# Edits to an antibody Fv against a Pedobacter LuxR family regulator

Target, a LuxR family transcriptional regulator from Pedobacter (possibly one domain of it): MHCIFFMVTLKMYENRSSILTEKQYRVLQLVSEGLTNAEIGEKISISKRTVEGIRAELMVITKTKNTAALISHCFRCGILV

Starting Fv: VH: EVQLQESGAELMKPGASVKISCKATGYTITDNAIEWIKQRPGHSLEWIGEILIGSGFTYYNEKVKGKVTFTADASSNTAYMQLSSLTSEDSAVYYCARWDMGGSYWGQGTTLTVSS VL: DIELTQSPATLSVTPGDSVSLSCRASQSVDILLHWYQQKSHESPRLLIKYTSTSLSGIPSRFSGSGSGTDFTLSINSVETEDFGVYFCQQSKEDPATFGGGTKLDIK

A model of the two together, with the target as the first chain:
């Protein structure tokens, strides 16, 4: 998915622009702040295994292969600021 | 290589308590979570919950609330599961496991038999 | 809790046969479905994670497919070492849940 295509799609559905659930976005923020899966799980009251699942979903959605690529992509495309 | 070594088989009477240990050896990372899984003979696997060895944070399956208590000793990299008020329904093999994105590692299982 | 329903309960096959094992979830688990093999008196072994990603050292005859609620584990040309019970497991939501298993027996 190209950033330009992704951003154009978001503008067309502005009030529907979130392609991430609230929980997915919250996990993404905490990952970008440097928290570990365990720390994230404690903070939002879910198991570490569920945090790992959410991160795997995020990588599928963004077509990225690791955490560094995920975070870099999200900053470049304006999902994170 | 990561290995999980559980304590040995237990034969217990109804109403007693038991504490099963799971020692991780080989490679240690700061975010070690130990998962606990129950398997009754001829049945599927049931997730009991997890403990984070470093922080001691616990997360329980609601179905085991009040039955199970997790503890850990970070200095020895060992997790513990205590089962209280034992009944015959607690007779099972109990596994500890470490699940992560690189794979899964399972203890050999601890057989608990509860009989009068 | 998300229920996982495995079918069939038992498959009896001759070595060399190809088989498919089904796992259906009560609600979408996206790709967060994993497959385990358990032989008699052994701990489970993870074969496939995230629907279709094989772990290192798993024979290529094992493959996974599906998404959402409908998942399949395929074994091409079953070998005698493959007999045992196969479980699916979801990691979409707490608590983690397992299917009831499919027993793969020799015919």
């Amino acid at each position: 998915m190209h950033c330009i295509f992704f951003m154009v799609t978001l503008k067309m559905y502005e009030n529907r622009s979130s392609i991430l659930t609230e929980k997915q976005y919250r996990v993404l923020q905490l990952v970008s702040e440097g928290l570990t899966n365990a720390e994230i799980g404690e903070k939002i009251s879910i198991s570490k295994r569920t945090v790992e699942g959410i991160r795997a979903e995020l990588m599928v959605i963004t077509k990225t292969k690791n955490t560094a690529a995920l975070i870099s992509h999200c900053f470049r495309c304006g999902i994170l600021v | 290589e990561v290995q999980l070594q559980e304590s040995g088989a237990e034969l217990m009477k109804p109403g007693a308590s038991v504490k099963i240990s799971c020692k991780a050896t080989g490679y240690t990372i700061t975010d070690n979570a130990i998962e606990w899984i129950k398997q009754r003979p001829g049945h599927s696997l049931e997730w009991i919950g997890e403990i984070l060895i470093g922080s001691g944070f616990t997360y329980y399956n609601e179905k085991v609330k009040g039955k199970v208590t997790f503890t850990a000793d970070a200095s020895s990299n060992t997790a513990y599961m205590q089962l209280s008020s034992l009944t015959s329904e607690d007779s099972a093999v109990y596994y500890c496991a470490r699940w992560d994105m690189g794979g899964s590692y399972w203890g050999q299982g601890t057989t608990l038999t509860v009989s009068s | 809790d998300i229920e996982l329903t495995q079918s069939p309960a038992t498959l009896s096959v001759t070595p060399g046969d190809s088989v498919s094992l089904s796992c259906r979830a009560s609600q979408s688990v996206d790709i967060l479905l994993h497959w385990y093999q358990q032989k008699s008196h052994e701990s489970p072994r993870l074969l496939i994670k995230y629907t279709s990603t094989s772990l290192s050292g798993i024979p290529s005859r094992f493959s996974g497919s599906g998404s959402g609620t409908d998942f399949t584990l395929s074994i091409n040309s079953v070998e005698t070492e493959d007999f045992g019970v196969y479980f699916c497991q979801q990691s979409k939501e707490d608590p983690a849940t397992f299917g009831g298993g499919t027993k793969l027996d020799i015919k």

The site covered a mostly helical stretch of the target, from about T36 to V60, with a short loop at S45 to S47. Basic K48 and R49 lay between acidic E42 on one side and E52 and E57 on the other. VH mainly engaged T36 to R49, and VL engaged S47 to V60.

All structures were computed, and every reported effect came from a model's assessment of the predicted interface, not from measurement. Fv residues carry the label VH or VL and are numbered sequentially along each chain. Each mutant was built on and compared with the reference, the best design up to that point.

## VH D100N

By the model's reckoning, VH D100N was a weaker binder than the reference. VH D100, in CDR-H3, had only grazed target E52, and the mutant had no reliable pose. Removing a negative charge near a glutamate might have been expected to help, so this faint contact did not explain the loss.

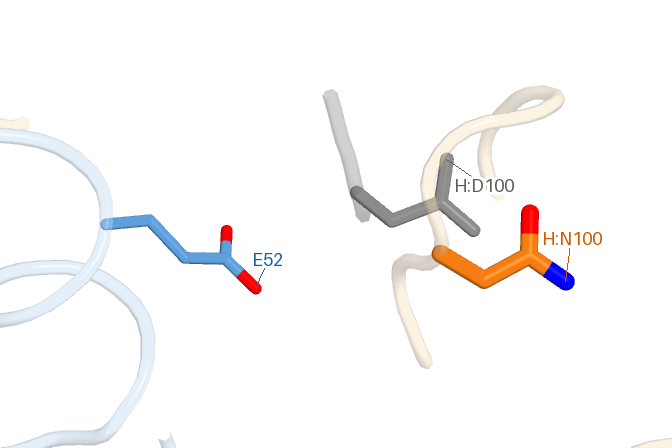
VH D100N near target E52, with the old side chain in gray, the new one in orange and target residues in blue. Throughout, dashed lines are the polar contacts of just the one model drawn; a bond that most other predictions lack is treated as absent in the text.

## VH S55T + F57S

Engineering VH S55T + F57S into the Fv was predicted to make it a looser partner for the target. Both CDR-H2 residues had met target E42, VH S55 through a hydrogen bond and VH F57 through packing. The mutant could not be placed with confidence. Threonine kept a hydroxyl but added a branch, while serine gave up the aromatic surface; either could have been responsible.

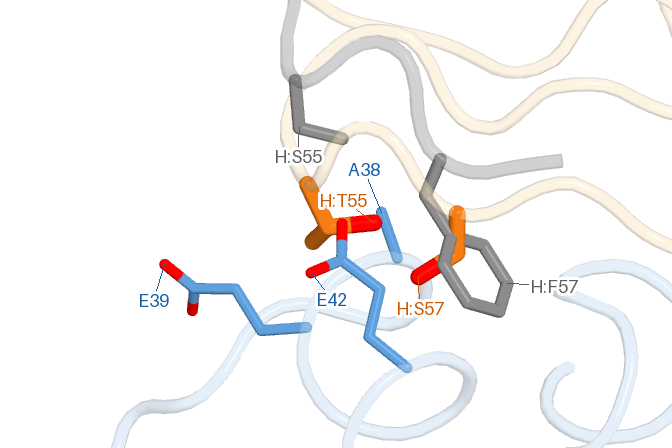
VH S55T + F57S laid onto the reference pose, with target A38, E39 and E42.

## VL Y50D

With VL Y50D in place, predicted binding fell. The CDR-L2 tyrosine had rested against target A56, and no dependable pose emerged without it. Aspartate probably covered this small nonpolar side chain poorly, and it may also have been repelled by target E52.

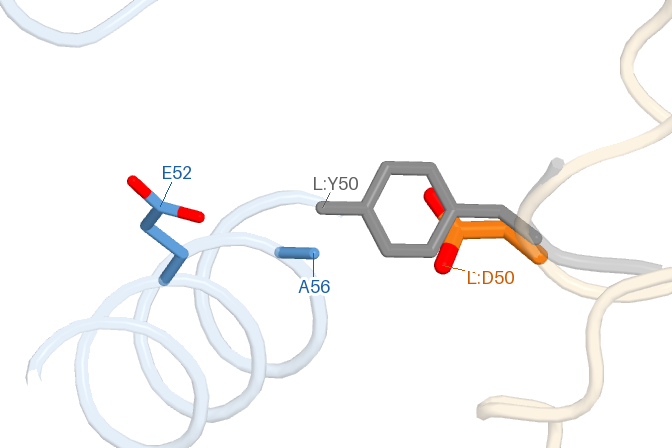
VL Y50D laid onto the reference pose, with target E52 and A56.

## VH A33I

For the Fv carrying VH A33I, the modelled association was disfavored relative to the reference. VH A33, in CDR-H1, had been in marginal contact with target K48. The mutant's pose was uncertain, but a larger, branched side chain may have crowded the lysine.

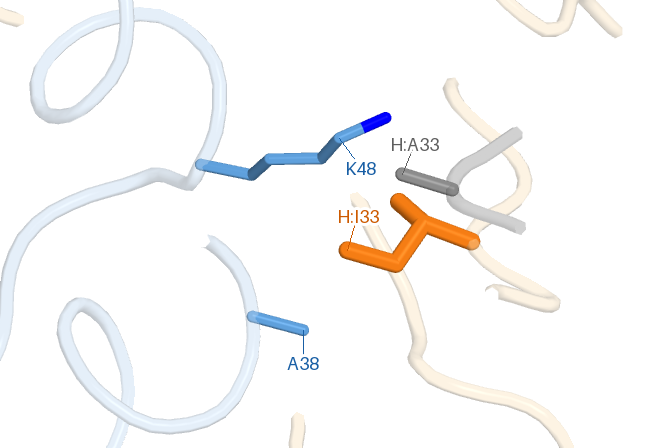
VH A33I with target A38 and K48.

## VH D100R

In terms of predicted binding, VH D100R was a step backward. Arginine could in principle have paired with target E52, which the aspartate had just brushed, but the model found no convincing pose. Neutralizing and reversing the charge had now both cost the starting design, which argued against repulsion from target E52 being a limitation here.

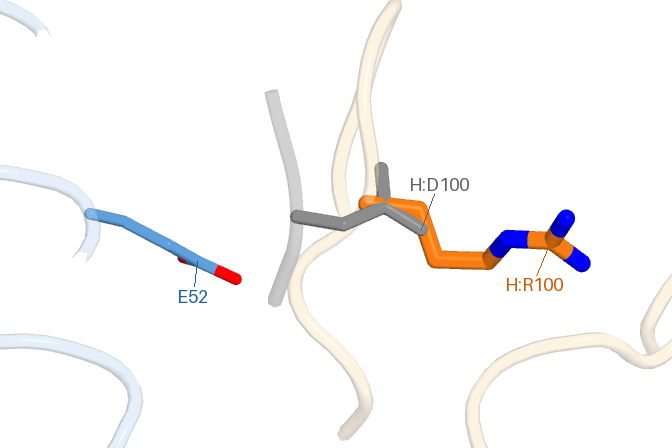
VH D100R laid onto the reference pose, with target E52.

## VL L32N

The computed affinity conferred by VL L32N trailed that of the reference. The CDR-L1 leucine had lain against target G53 and E57, whereas the mutant's placement was unresolved. Glycine leaves an exposed patch on a helix, which leucine probably covered better than polar asparagine could.

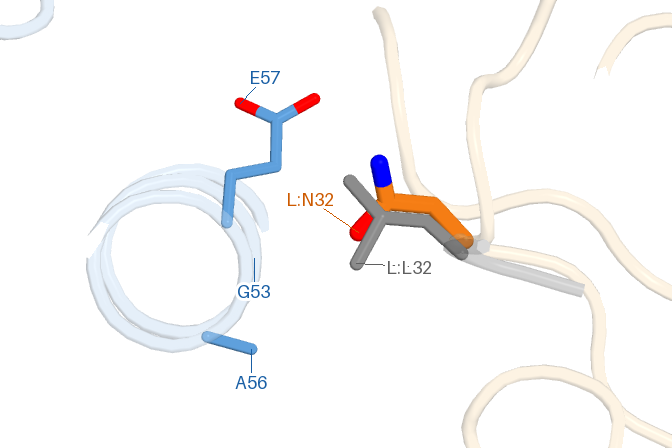
VL L32N laid onto the reference pose, with target G53, A56 and E57.

## VH M101E

The model judged VH M101E a stronger binder, and it became the reference. Neither methionine nor glutamate at this CDR-H3 position kept a steady contact with the target. Elsewhere, however, VH E35 gained a salt bridge to target R49. The benefit therefore appeared to be indirect, perhaps arising from a small rearrangement or from added negative charge on the Fv.

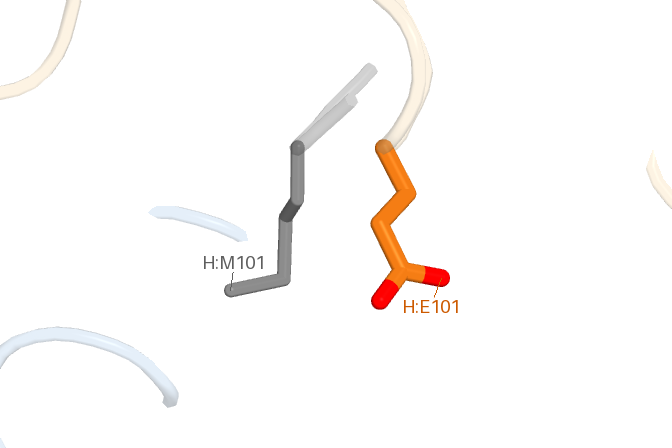
VH M101E, with no target residue close enough to be drawn.

## VL K92L + D94E

Introducing VL K92L + D94E was predicted to give the target a much looser partner. In CDR-L3, VL K92 had formed a salt bridge with target E57. VL D94 had packed against target S47 and hydrogen-bonded to its backbone, its side chain and target T50. The mutant had no trustworthy pose. Leucine could not keep the salt bridge, and the longer glutamate may have overshot the hydrogen bonds, but the two effects were not separable.

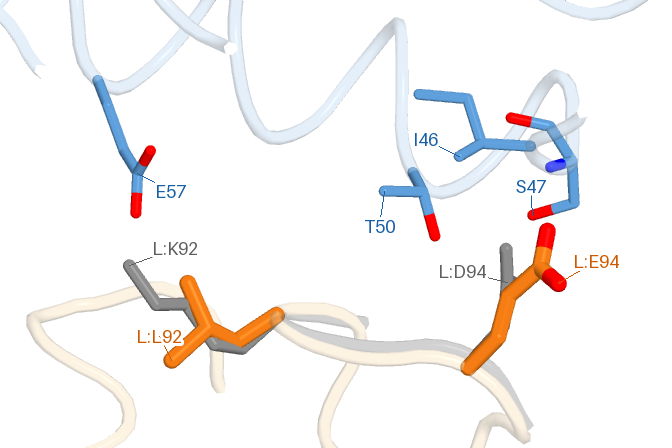
VL K92L + D94E laid onto the reference pose, with target I46, S47, T50 and E57.

## VL D94T

With VL D94T alone, predicted binding fell sharply. The aspartate's hydrogen bonds to target S47 and T50 could not be traced in the mutant, whose pose was uncertain. A short carboxylate can accept several such bonds where a loop enters a helix, and a single hydroxyl is a poor substitute. A need for both charge and exact reach would fit the threonine and glutamate results, although glutamate was never tested alone.

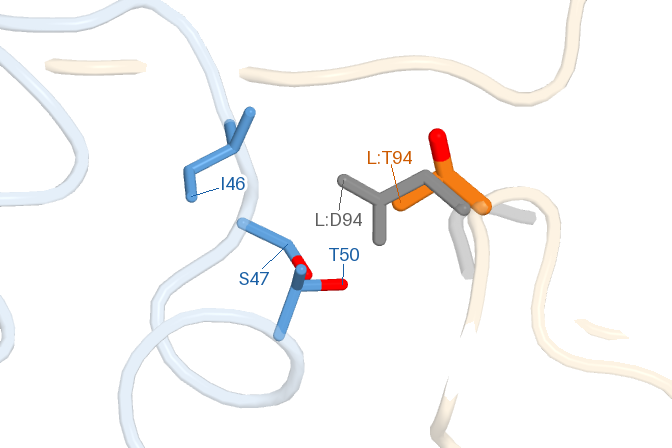
VL D94T laid onto the reference pose, with target I46, S47 and T50.

## VL A96L

For the Fv carrying VL A96L, the modelled association was on par with the reference, and the edit was not kept. The CDR-L3 alanine had made no persistent target contact. Leucine reached target R49 and packed against it, but the salt bridge from VH E35 to that arginine disappeared. The gain and the loss may have cancelled.

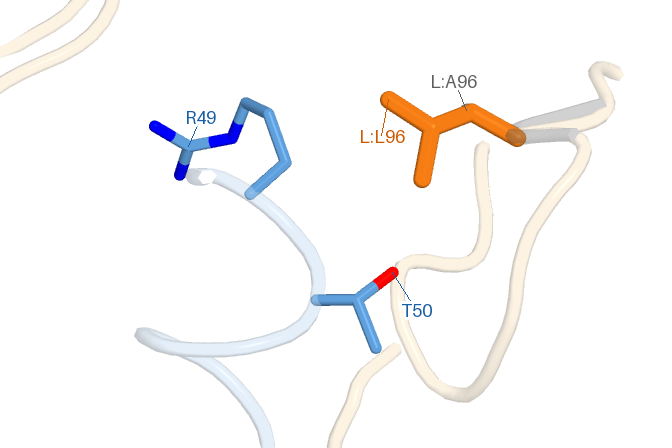
VL A96L with target R49 and T50.

## VL S91W

In terms of predicted binding, VL S91W was a large step backward. In the reference, this CDR-L3 serine lightly touched target R49 and T50; the mutant yielded no reliable pose. Tryptophan can stack on arginine, but here it probably lacked room among the Fv side chains already surrounding target R49.

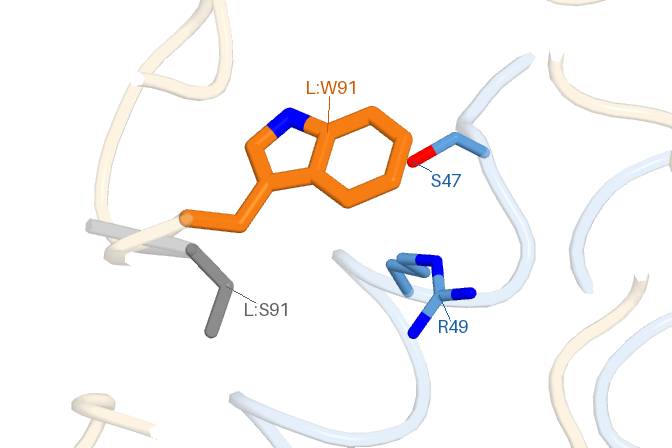
VL S91W with target S47 and R49.

## VH E50D + W99D

The computed affinity conferred by VH E50D + W99D trailed far behind that of the reference. VH E50, in CDR-H2, had packed against target S47 and K48 and hydrogen-bonded to the lysine's backbone. VH W99, in CDR-H3, had lain against target R49. The mutant could not be positioned confidently. Although acids suited this basic patch in charge, lost reach at VH 50, lost aromatic surface at VH 99, or both may have mattered more.

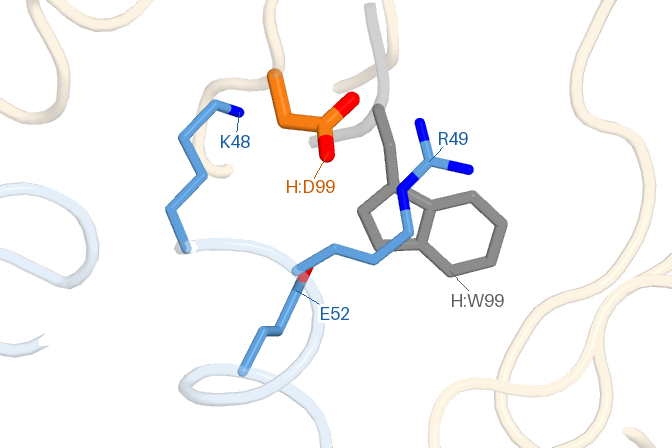
The VH W99D edit of this mutant, with target K48, R49 and E52.

## VL D30S

By the model's reckoning, VL D30S bound more strongly than the reference, and it was carried forward with VH M101E. The CDR-L1 aspartate had sat close to the like charge of target E57. Serine instead hydrogen-bonded to that glutamate and packed against it. Exchanging repulsion for a hydrogen bond was the likely source of the gain, which came despite VH D31 losing its packing against target A38.

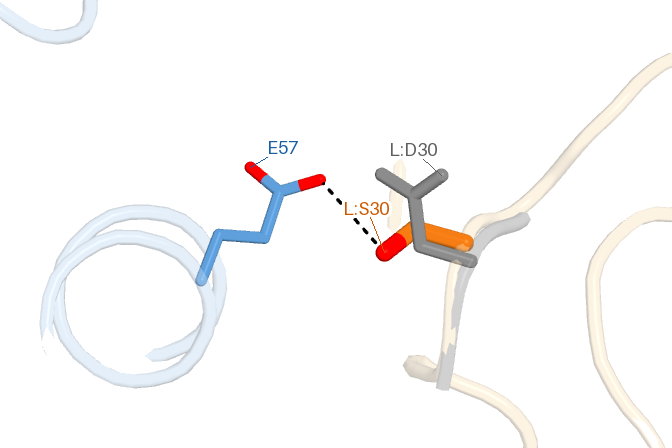
VL D30S with target E57.

## VH D100N on VH M101E + VL D30S

Engineered into this reference, VH D100N was predicted to leave the Fv an essentially unchanged partner, and it was not retained. Neither aspartate nor asparagine held a steady target contact. The earlier penalty thus depended on the background. The neighboring VH E101 may have made the charge at VH 100 dispensable, although the contacts did not establish this.

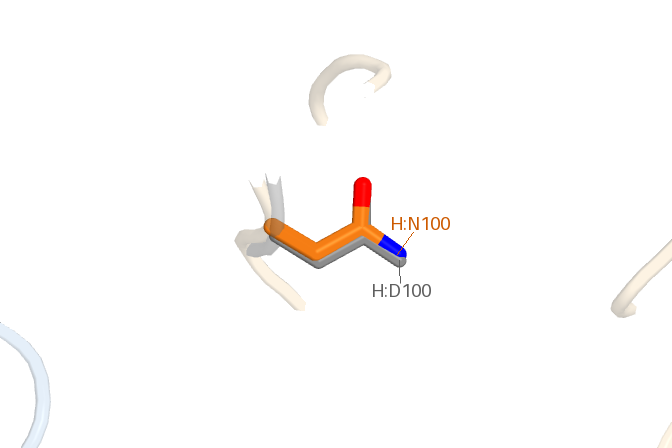
VH D100N, with no target residue near enough to be shown.

## VH N32D + L52D

With VH N32D + L52D in place, predicted binding rose, and this mutant became the reference. VH N32, in CDR-H1, had lacked a steady target contact, while VH L52, in CDR-H2, had packed against target A38. Both aspartates formed salt bridges with target K48, and VH D52 kept the A38 contact.

Nearby, VH E50 gained a hydrogen bond to the backbone of target R49, and VH F57 extended its packing to target A38 and E39. On the other hand, VH D32 lay near the like charge of target E52, and VH W99 lost a backbone hydrogen bond with target K48. Charge pairing around the lysine probably outweighed these costs, but neither edit could be credited alone.

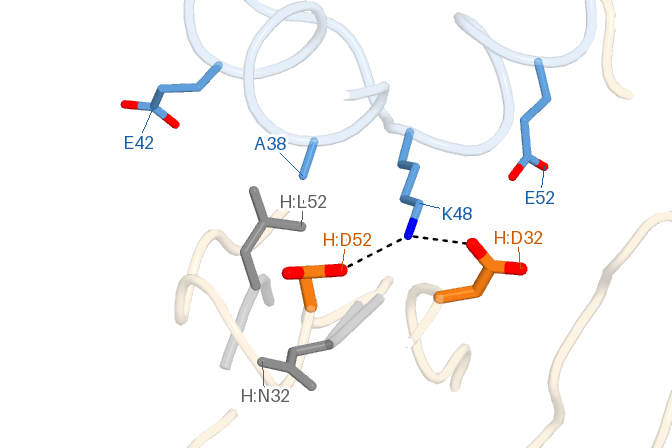
VH N32D + L52D with target A38, E42, K48 and E52.

## VH D100N on VH N32D + L52D + M101E + VL D30S

For the Fv carrying VH D100N on this background, the modelled association was on par with the reference, which stayed in place. Again neither side chain engaged the target steadily, consistent with a peripheral role for this position.

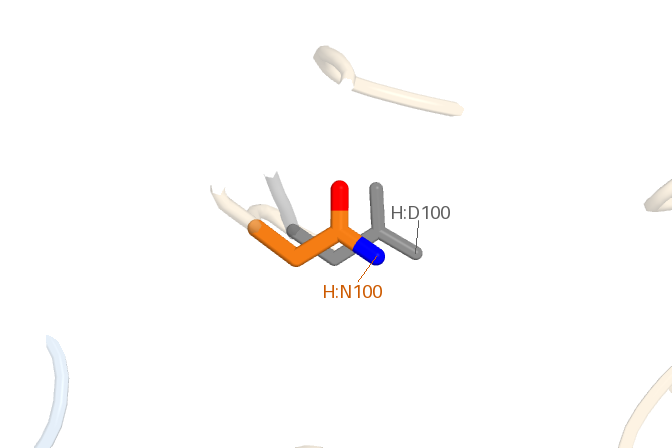
VH D100N on this background, with no target residue close enough to be drawn.

## The best design

The best design combined VH N32D + L52D + M101E with VL D30S. Its predicted binding was far better than that of the starting Fv, and its interface was modelled with moderate confidence.

Final Fv: VH: EVQLQESGAELMKPGASVKISCKATGYTITDDAIEWIKQRPGHSLEWIGEIDIGSGFTYYNEKVKGKVTFTADASSNTAYMQLSSLTSEDSAVYYCARWDEGGSYWGQGTTLTVSS VL: DIELTQSPATLSVTPGDSVSLSCRASQSVSILLHWYQQKSHESPRLLIKYTSTSLSGIPSRFSGSGSGTDFTLSINSVETEDFGVYFCQQSKEDPATFGGGTKLDIK

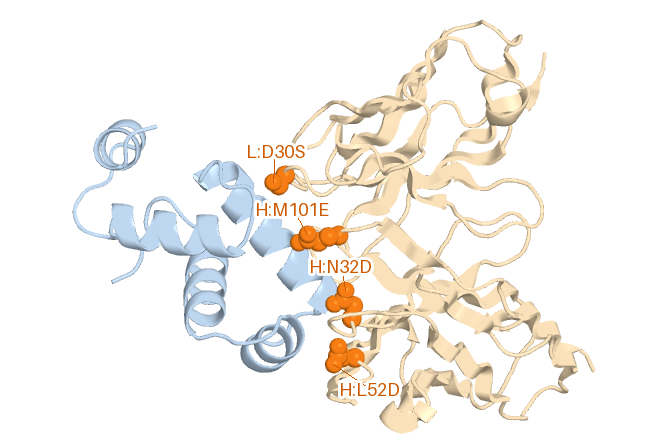
The whole final complex, with the target in pale blue, the Fv in pale orange and side chains that differ from the start as orange spheres.

## What the predictions favored

The predictions favored acidic partners for the target's basic center. VH D32 and D52 paired with target K48, and VH E35 paired with target R49, a bridge that appeared with VH M101E. VH E50 bonded to the backbone of both, while VH W99 packed against the arginine and VL Q89 hydrogen-bonded to it. At target S47 and T50, aspartate at VL 94 was preferred. Target E57 was best met by a neutral hydrogen-bond donor at VL 30, alongside the positive VL K92.

Aromatic and aliphatic side chains completed the interface: VL L32 on target G53, VL Y50 on A56, VL I31 on V60, VH F57 on A38, E39 and E42, and VH W47 and Y59 on the loop around S47.

The results argued against an acid facing target E57, added bulk at VH 33 or VL 91, and small polar replacements for VL L32 or Y50. Replacing VH F57 or W99 was also disfavored, though only in paired edits, and no edit at VH 100 offered a gain. Overall, the model preferred charges matched to individual target residues, with the existing packing preserved.